# Refining a minibinder against intraflagellar transport protein 25 homolog

The target is intraflagellar transport protein 25 homolog, from Deuterostomia.

Target sequence: MRAADWCLSAAGAALVMATSSDTEHPARNVADGSSDTFWTTTGMFPQEFIIGFPKRVTISKVGIQCYLVRSLRIERSVSKDPVDFKECVEKDLQHTEGQLQMEEFPLPDFQATYLRFIIKSAFDHFVSVHRVMAEGTAEDT

Starting binder: MSRKRKEEIGLAMLDFIRKEFREIKEEILKPMKEKLDPEDYKEFKEKLDKKIKEELRELMKELLR

The predicted pose of the binder on its target:
Amino acid sequence: MRAADWCLSAAGAALVMATSSDTEHPARNVADGSSDTFWTTTGMFPQEFIIGFPKRVTISKVGIQCYLVRSLRIERSVSKDPVDFKECVEKDLQHTEGQLQMEEFPLPDFQATYLRFIIKSAFDHFVSVHRVMAEGTAEDT
Amino acid sequence: MSRKRKEEIGLAMLDFIRKEFREIKEEILKPMKEKLDPEDYKEFKEKLDKKIKEELRELMKELLR
């Protein structure tokens, strides 16, 4: 079975939860496959959002395109509800002036029904997240 | 001009303006700390921080639209 990006709304991904909402830049913008749209935060850190997959998937790489994110944690869950999350990766990102942050994390294969993206801190009082990605294959359930 | 190039220009402008606002904020706050008692200074600083954050976030939305 060929690998696909399971964070796309077109692949059935759903934005289950986000701790901030901006009417013009909602969290679902991270899942439309476009870096031209973005979610932006409106409150204090940490801030987070959760993506749900339509079925259990096996993931080998996770990615994020963002701006001003300093400390990032990504978690996964295999539960039918968005609970019981376990760490995938935690990293302090660098900010280069005039550039989006383009991060990819090749990881040992893991199964997930949810991914949780936690922005623990930022280089300013807000961040934007333009796109997230999870490369993987669907498991027969 | 390509969409990626416009994005780079917008981010460069935003990063420049963020730095200028940080500097201006310090220039405003320094004399206010001397003039205000601690509680009034805290309130002033919080209001200033909130306004700057709101303006920078709106600028980002405009520059990256």

All structures and binding effects here are computed predictions, not measurements.

## Round 1: E7R, K19R and M60F

Relative to the starting design, E7R, K19R and M60F make the predicted interaction much stronger. On the binder's first helix, Arg7 keeps the glutamate's packing against target Leu100 and adds a salt bridge to Asp36, while Arg19 preserves the bridge to Glu97. On the second helix, Phe60 trades the methionine's contact with target Thr40 for Phe38, retaining Tyr67, Phe126 and Ser128.

Charge pairing and aromatic packing plausibly both help, though their shares cannot be separated. This variant becomes the running best.

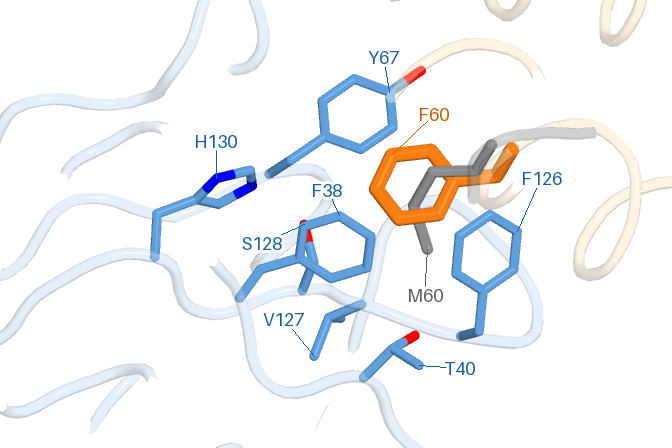
M60F, with the old side chain in gray, the new in orange, and target residues including Phe38, Tyr67 and Phe126 in blue. In every panel, a dashed line is a polar contact in that particular model; only those that persist from model to model count as bonds in the text.

## Round 2: R5E, K25E and K53R

R5E, K25E and K53R leave the design a weaker predicted binder. Binder position 5 has no steady contact either way, Glu25 only grazes target His125, and Arg53 rests on that histidine as the lysine did. Although contacts appear elsewhere, swapping positive charges for negative ones may be costly against this acidic surface. The set is dropped.

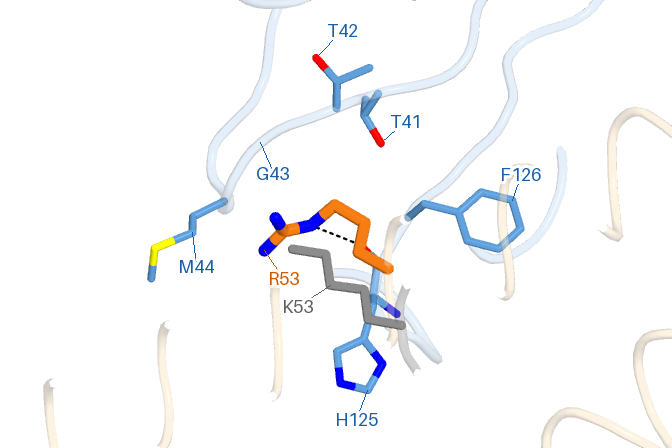
K53R near target Thr42, Gly43 and His125.

## Round 3: D49Q

For D49Q, the computed outcome is strongly negative for binding, and no reliable pose emerges. Asp49, on the binder's second helix, has no persistent target contact in the running best, so the contacts do not explain the loss. The aspartate stays.

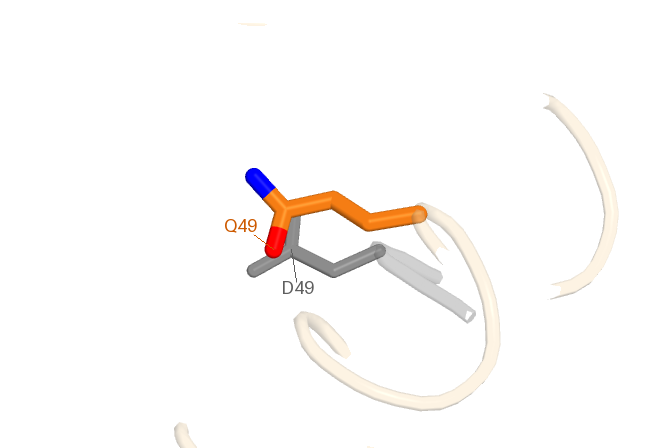
D49Q laid onto the earlier design's pose, with no target residue close enough to draw.

## Round 4: R18N and F60N

In the R18N and F60N variant, predicted recognition is far poorer than in the running best, and its placement is uncertain. Binder Arg18 normally pairs with target Asp124 and hydrogen-bonds to the backbone of Phe123, while Phe60 sits among aromatic rings. A short, neutral, polar asparagine probably serves neither role, and both replacements are discarded.

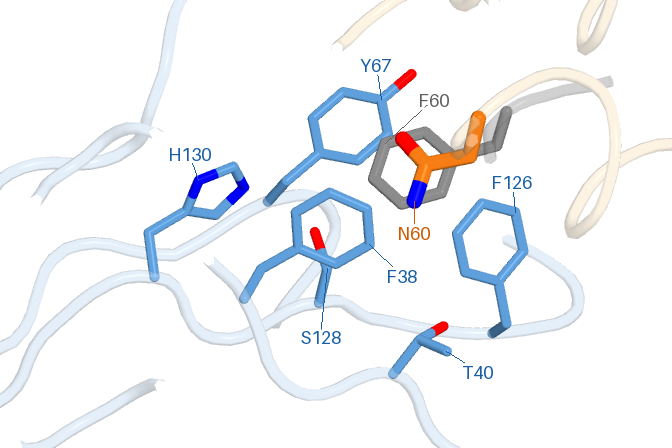
F60N beside target Phe38, Tyr67 and Phe126.

## Round 5: E8F and F60L

Relative to the running best, E8F and F60L weaken the predicted interaction. Binder Phe8 packs against target Gly98, which the glutamate only brushed. Leu60 still reaches the target's Phe38, Tyr67 and Phe126 but loses Ser128. Leucine may fill this patch less completely, though Phe8 could also be responsible. Neither is kept.

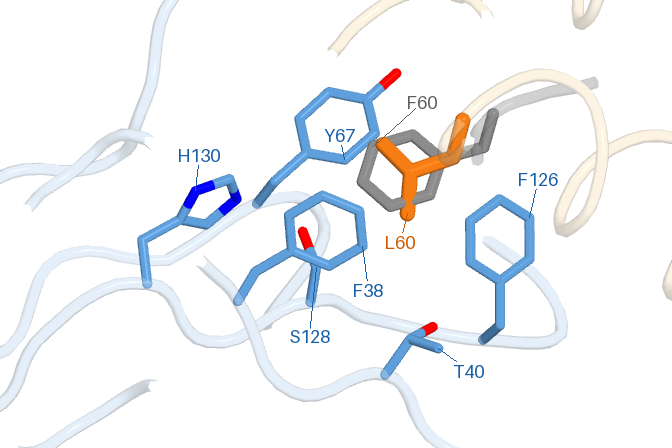
F60L with target Phe38, Tyr67, Phe126 and Ser128.

## Round 6: L11I and D15W

L11I and D15W leave a much weaker predicted binder, with no dependable pose. In the running best, Leu11 lies against target Tyr67 and the Gly98–Leu100 loop. One helical turn along, binder Asp15 hydrogen-bonds to target Tyr67, His95 and the Gly98 backbone. Tryptophan cannot reproduce that network, and isoleucine's branching may alter the neighboring fit. The pair is rejected.

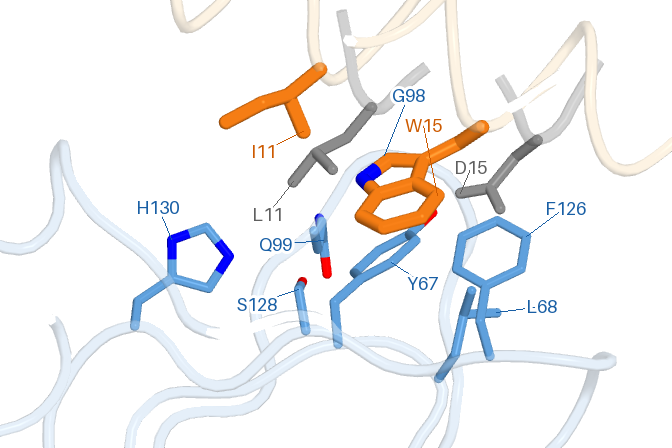
D15W and L11I near target Tyr67, Gly98 and Gln99.

## Round 7: L56K

The computed effect of L56K is negative for binding. Binder Leu56 only skims target Asp124 and Phe126, whereas lysine forms a salt bridge with Asp124. Meanwhile, binder Arg57 loses its packing on Phe126. The new bridge apparently does not repay the cost of putting a charge beside this nonpolar patch, so leucine remains.

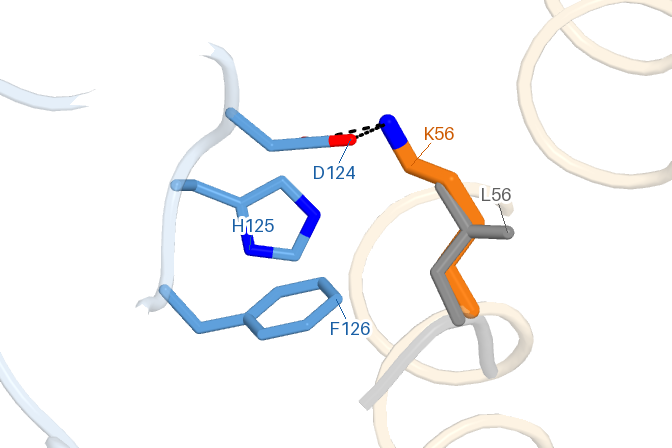
L56K beside target Asp124, His125 and Phe126.

## Round 8: R7A

With R7A, predicted recognition is far poorer than in the running best. Alanine loses both the salt bridge to target Asp36 and the packing on Leu100. As the only replacement here, it shows that Arg7 matters in the model, probably by supplying a long nonpolar stem and a positive tip together. Arginine is retained.

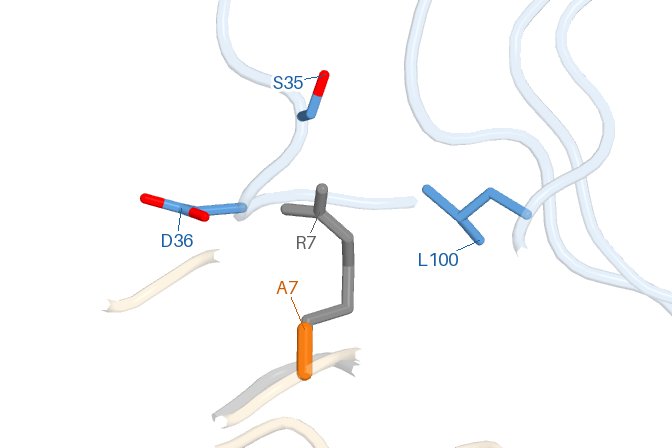
R7A near target Ser35, Asp36 and Leu100.

## Round 9: D15I and F60K

Relative to the running best, D15I and F60K make the predicted interaction much weaker, and the binder cannot be placed with confidence. Isoleucine has no side-chain acceptor for the hydrogen bonds Asp15 made, and lysine would bring a charge among the target's aromatic rings. Either could account for the loss, and neither goes forward.

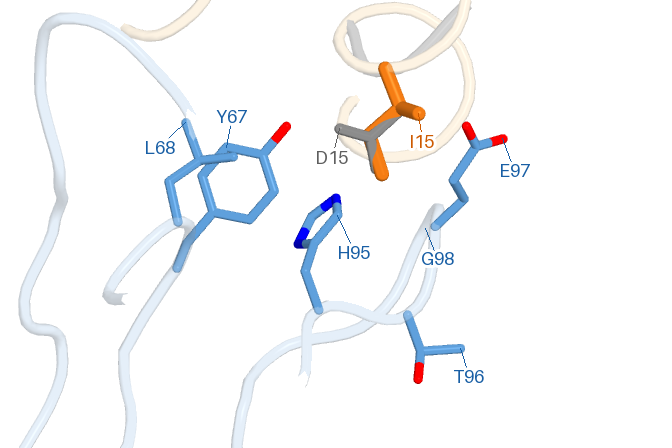
D15I laid onto the earlier design's pose, near target Tyr67, His95 and Gly98.

## Round 10: D40E, E46K and R57I

D40E, E46K and R57I leave an about equally good predicted binder. Binder positions 40 and 46 make no lasting target contact before or after. Ile57 keeps the packing on target Thr42 and Phe126 but gives up arginine's bridge to Asp22 and its hydrogen bond to the Thr41 backbone.

Those polar contacts may be dispensable, or offset by gains such as binder Arg22 pairing with target Asp124. The running best is unchanged.

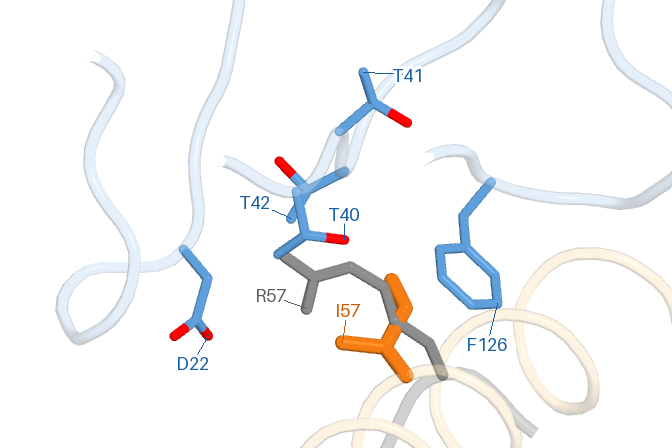
R57I with target Asp22, Thr41, Thr42 and Phe126.

## Round 11: F60V

For F60V alone, the computed outcome is strongly negative for binding. Valine still touches target Phe38 and Phe126 but no longer reaches Tyr67 or Ser128, and binder Arg57 loses its hold on Thr41 and Phe126. Hydrophobicity seems insufficient without the size to span the patch. Phe60 stays.

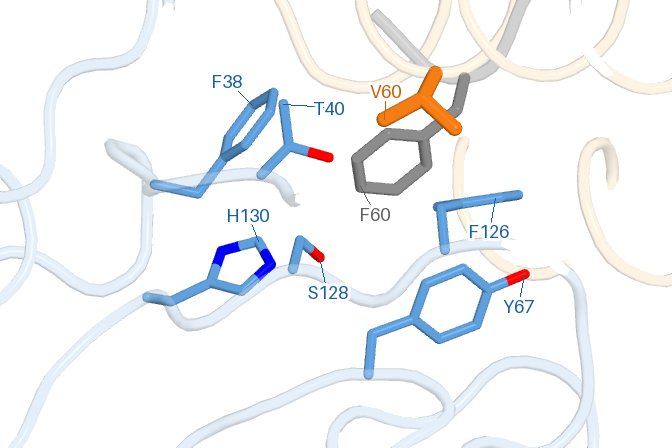
F60V among target Phe38, Tyr67, Phe126 and Ser128.

## Round 12: L11V, D15Y and F60Y

In the L11V, D15Y and F60Y variant, predicted recognition is far poorer than in the running best, with no trustworthy pose. Valine shortens the side chain facing target Leu100, Tyr15 replaces a compact hydrogen-bond acceptor with a bulky ring, and Tyr60 adds a hydroxyl at the aromatic patch. Their individual effects are unresolved, and all are dropped.

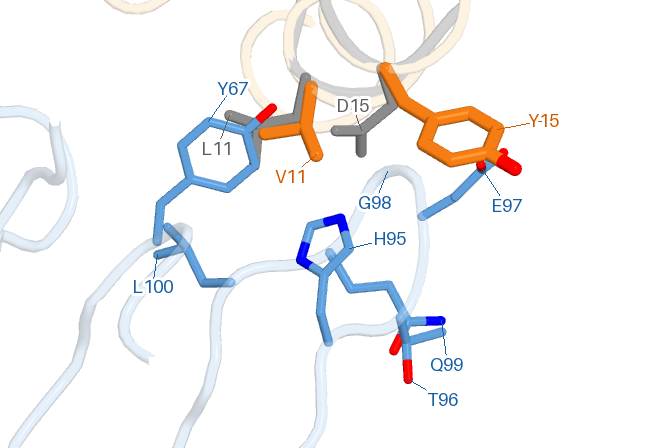
D15Y and L11V laid onto the earlier design's pose, near target Tyr67, His95 and Leu100.

## Round 13: L11I and D15Y

Relative to the running best, L11I and D15Y greatly weaken the predicted interaction, again without a settled pose. Binder Phe60 is intact this time, so disturbing the pair that faces target Tyr67 and Gly98 is enough. Tyrosine's hydroxyl probably lies too far out to stand in for aspartate, although Ile11 may contribute. Both are set aside.

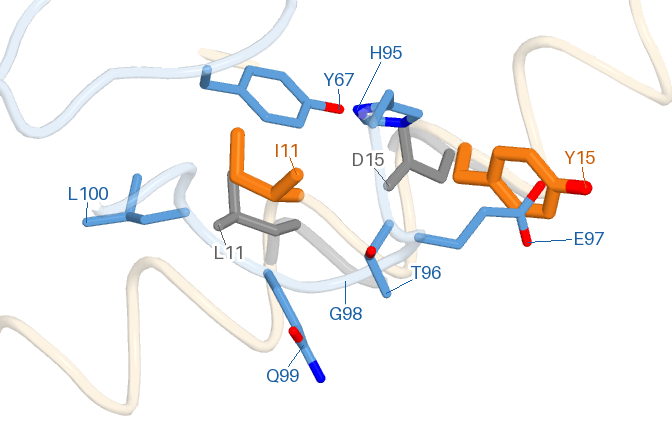
D15Y and L11I laid onto the earlier design's pose, beside target Tyr67, Gly98 and Gln99.

## Round 14: L11A and D15H

L11A and D15H leave a far weaker predicted binder whose position is unresolved. Alanine would remove most of Leu11's packing on the target's Gly98–Leu100 loop. Histidine can form hydrogen bonds, but lacks aspartate's shape and negative charge. The running best keeps Leu11 and Asp15.

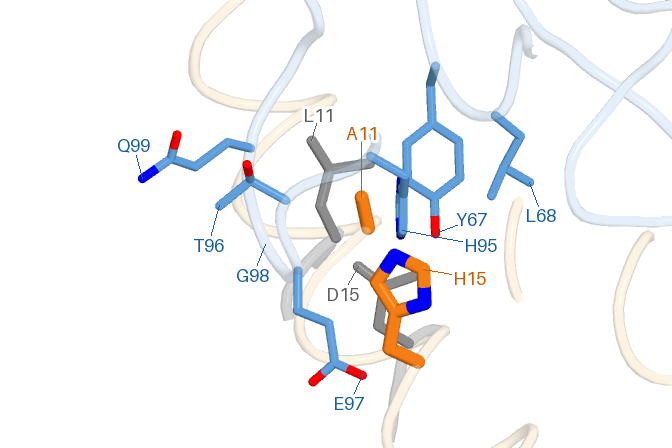
D15H and L11A laid onto the earlier design's pose, near target Tyr67, His95 and Gly98.

## Round 15: A12L and K53R

For A12L and K53R, the computed outcome is positive for binding. Binder Leu12 packs on target Glu97 and Gly98, where alanine hardly reached Gly98. Arg53 extends the lysine's His125 contact to target Thr42 and Gly43. Elsewhere, binder Leu14 meets target Phe126, Arg18 exchanges its Phe123 hydrogen bond for one to His95, and Arg22 pairs with Asp124.

Broader coverage of the loops is a plausible explanation. K53R also appeared in round 2's weaker variant, so it cannot be credited alone. Both replacements join the running best.

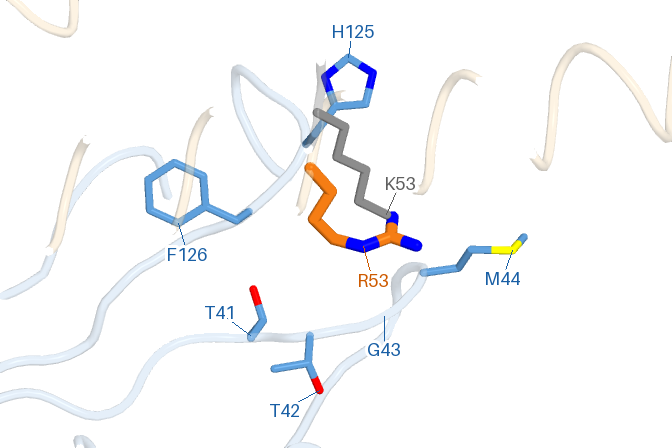
K53R against target Thr42, Gly43 and His125.

## Round 16: R7L, R57K and K61R

With R7L, R57K and K61R, predicted recognition is far poorer than in the running best. Binder Leu7 still packs on target Leu100 but cannot pair with Asp36. Lys57 keeps the bridge to target Asp22 while losing Thr40, Thr42 and Phe126, and Arg61 retains only His25, giving up Asp22 and Phe38.

Binder Leu14, Lys25 and Leu64 also lose contacts, suggesting that the interface loosens broadly. None of the replacements is kept.

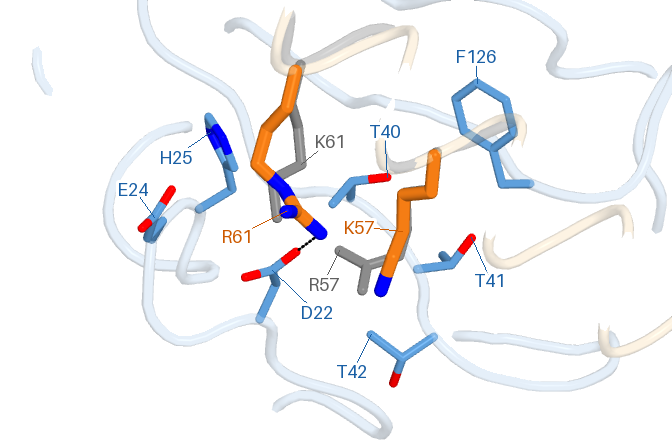
R57K and K61R near target Asp22, His25, Thr42 and Phe126.

## Round 17: E8N

Relative to the running best, E8N makes the predicted interaction stronger. Both side chains only brush target Gly98, so the contacts do not explain the gain. Removing a negative charge near an acidic surface may help. Asn8 is carried forward.

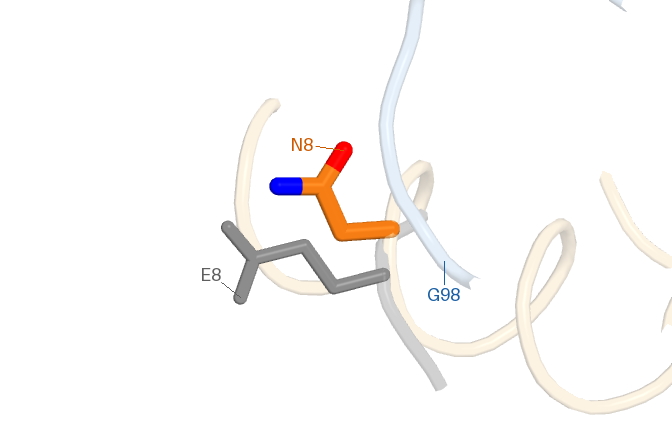
E8N beside target Gly98.

## The resulting design

The overall best is the round 17 design, carrying E7R, E8N, A12L, K19R, K53R and M60F. It has a confidently modelled interface and is predicted to bind far better than the start.

Final binder: MSRKRKRNIGLLMLDFIRREFREIKEEILKPMKEKLDPEDYKEFKEKLDKKIREELRELFKELLR

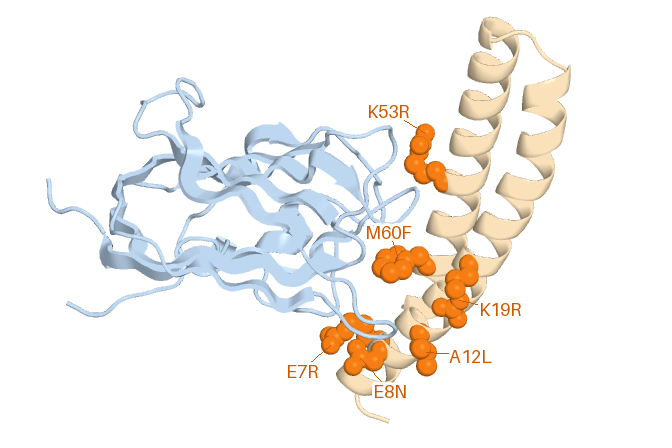
The final complex, with the target pale blue, the binder pale orange and side chains that differ from the start as orange spheres.

## What this target wants

The predictions favor a large nonpolar side chain at binder position 60, with phenylalanine the best tried, spanning target Phe38, Tyr67, Phe126 and Ser128. Binder Leu14, Leu56 and Leu64 extend that packing. Along the target's His95–Leu100 loop, they favor leucines at binder positions 11 and 12 beside a compact, hydrogen-bonding Asp15. Positions 11 and 15 were never varied alone, but every variant touching them fared much worse.

Around this core, long basic side chains suit the target's acids: binder Arg7 meets Asp36, Arg18 and Arg22 meet Asp124, Arg19 meets Glu97, and Arg57 and Lys61 meet Asp22. Arg7 has the clearest support, while Arg57's charge appears negotiable. Binder Arg53 covers target Thr42, Gly43 and His125, and position 8 does better with asparagine than glutamate.

The predictions argue against shrinking binder positions 7 or 60, disturbing the Leu11 and Asp15 pair, or putting lysine at 56 despite its salt bridge. They also favor keeping binder Asp49, which looks idle early on but hydrogen-bonds to target His125 in the final model.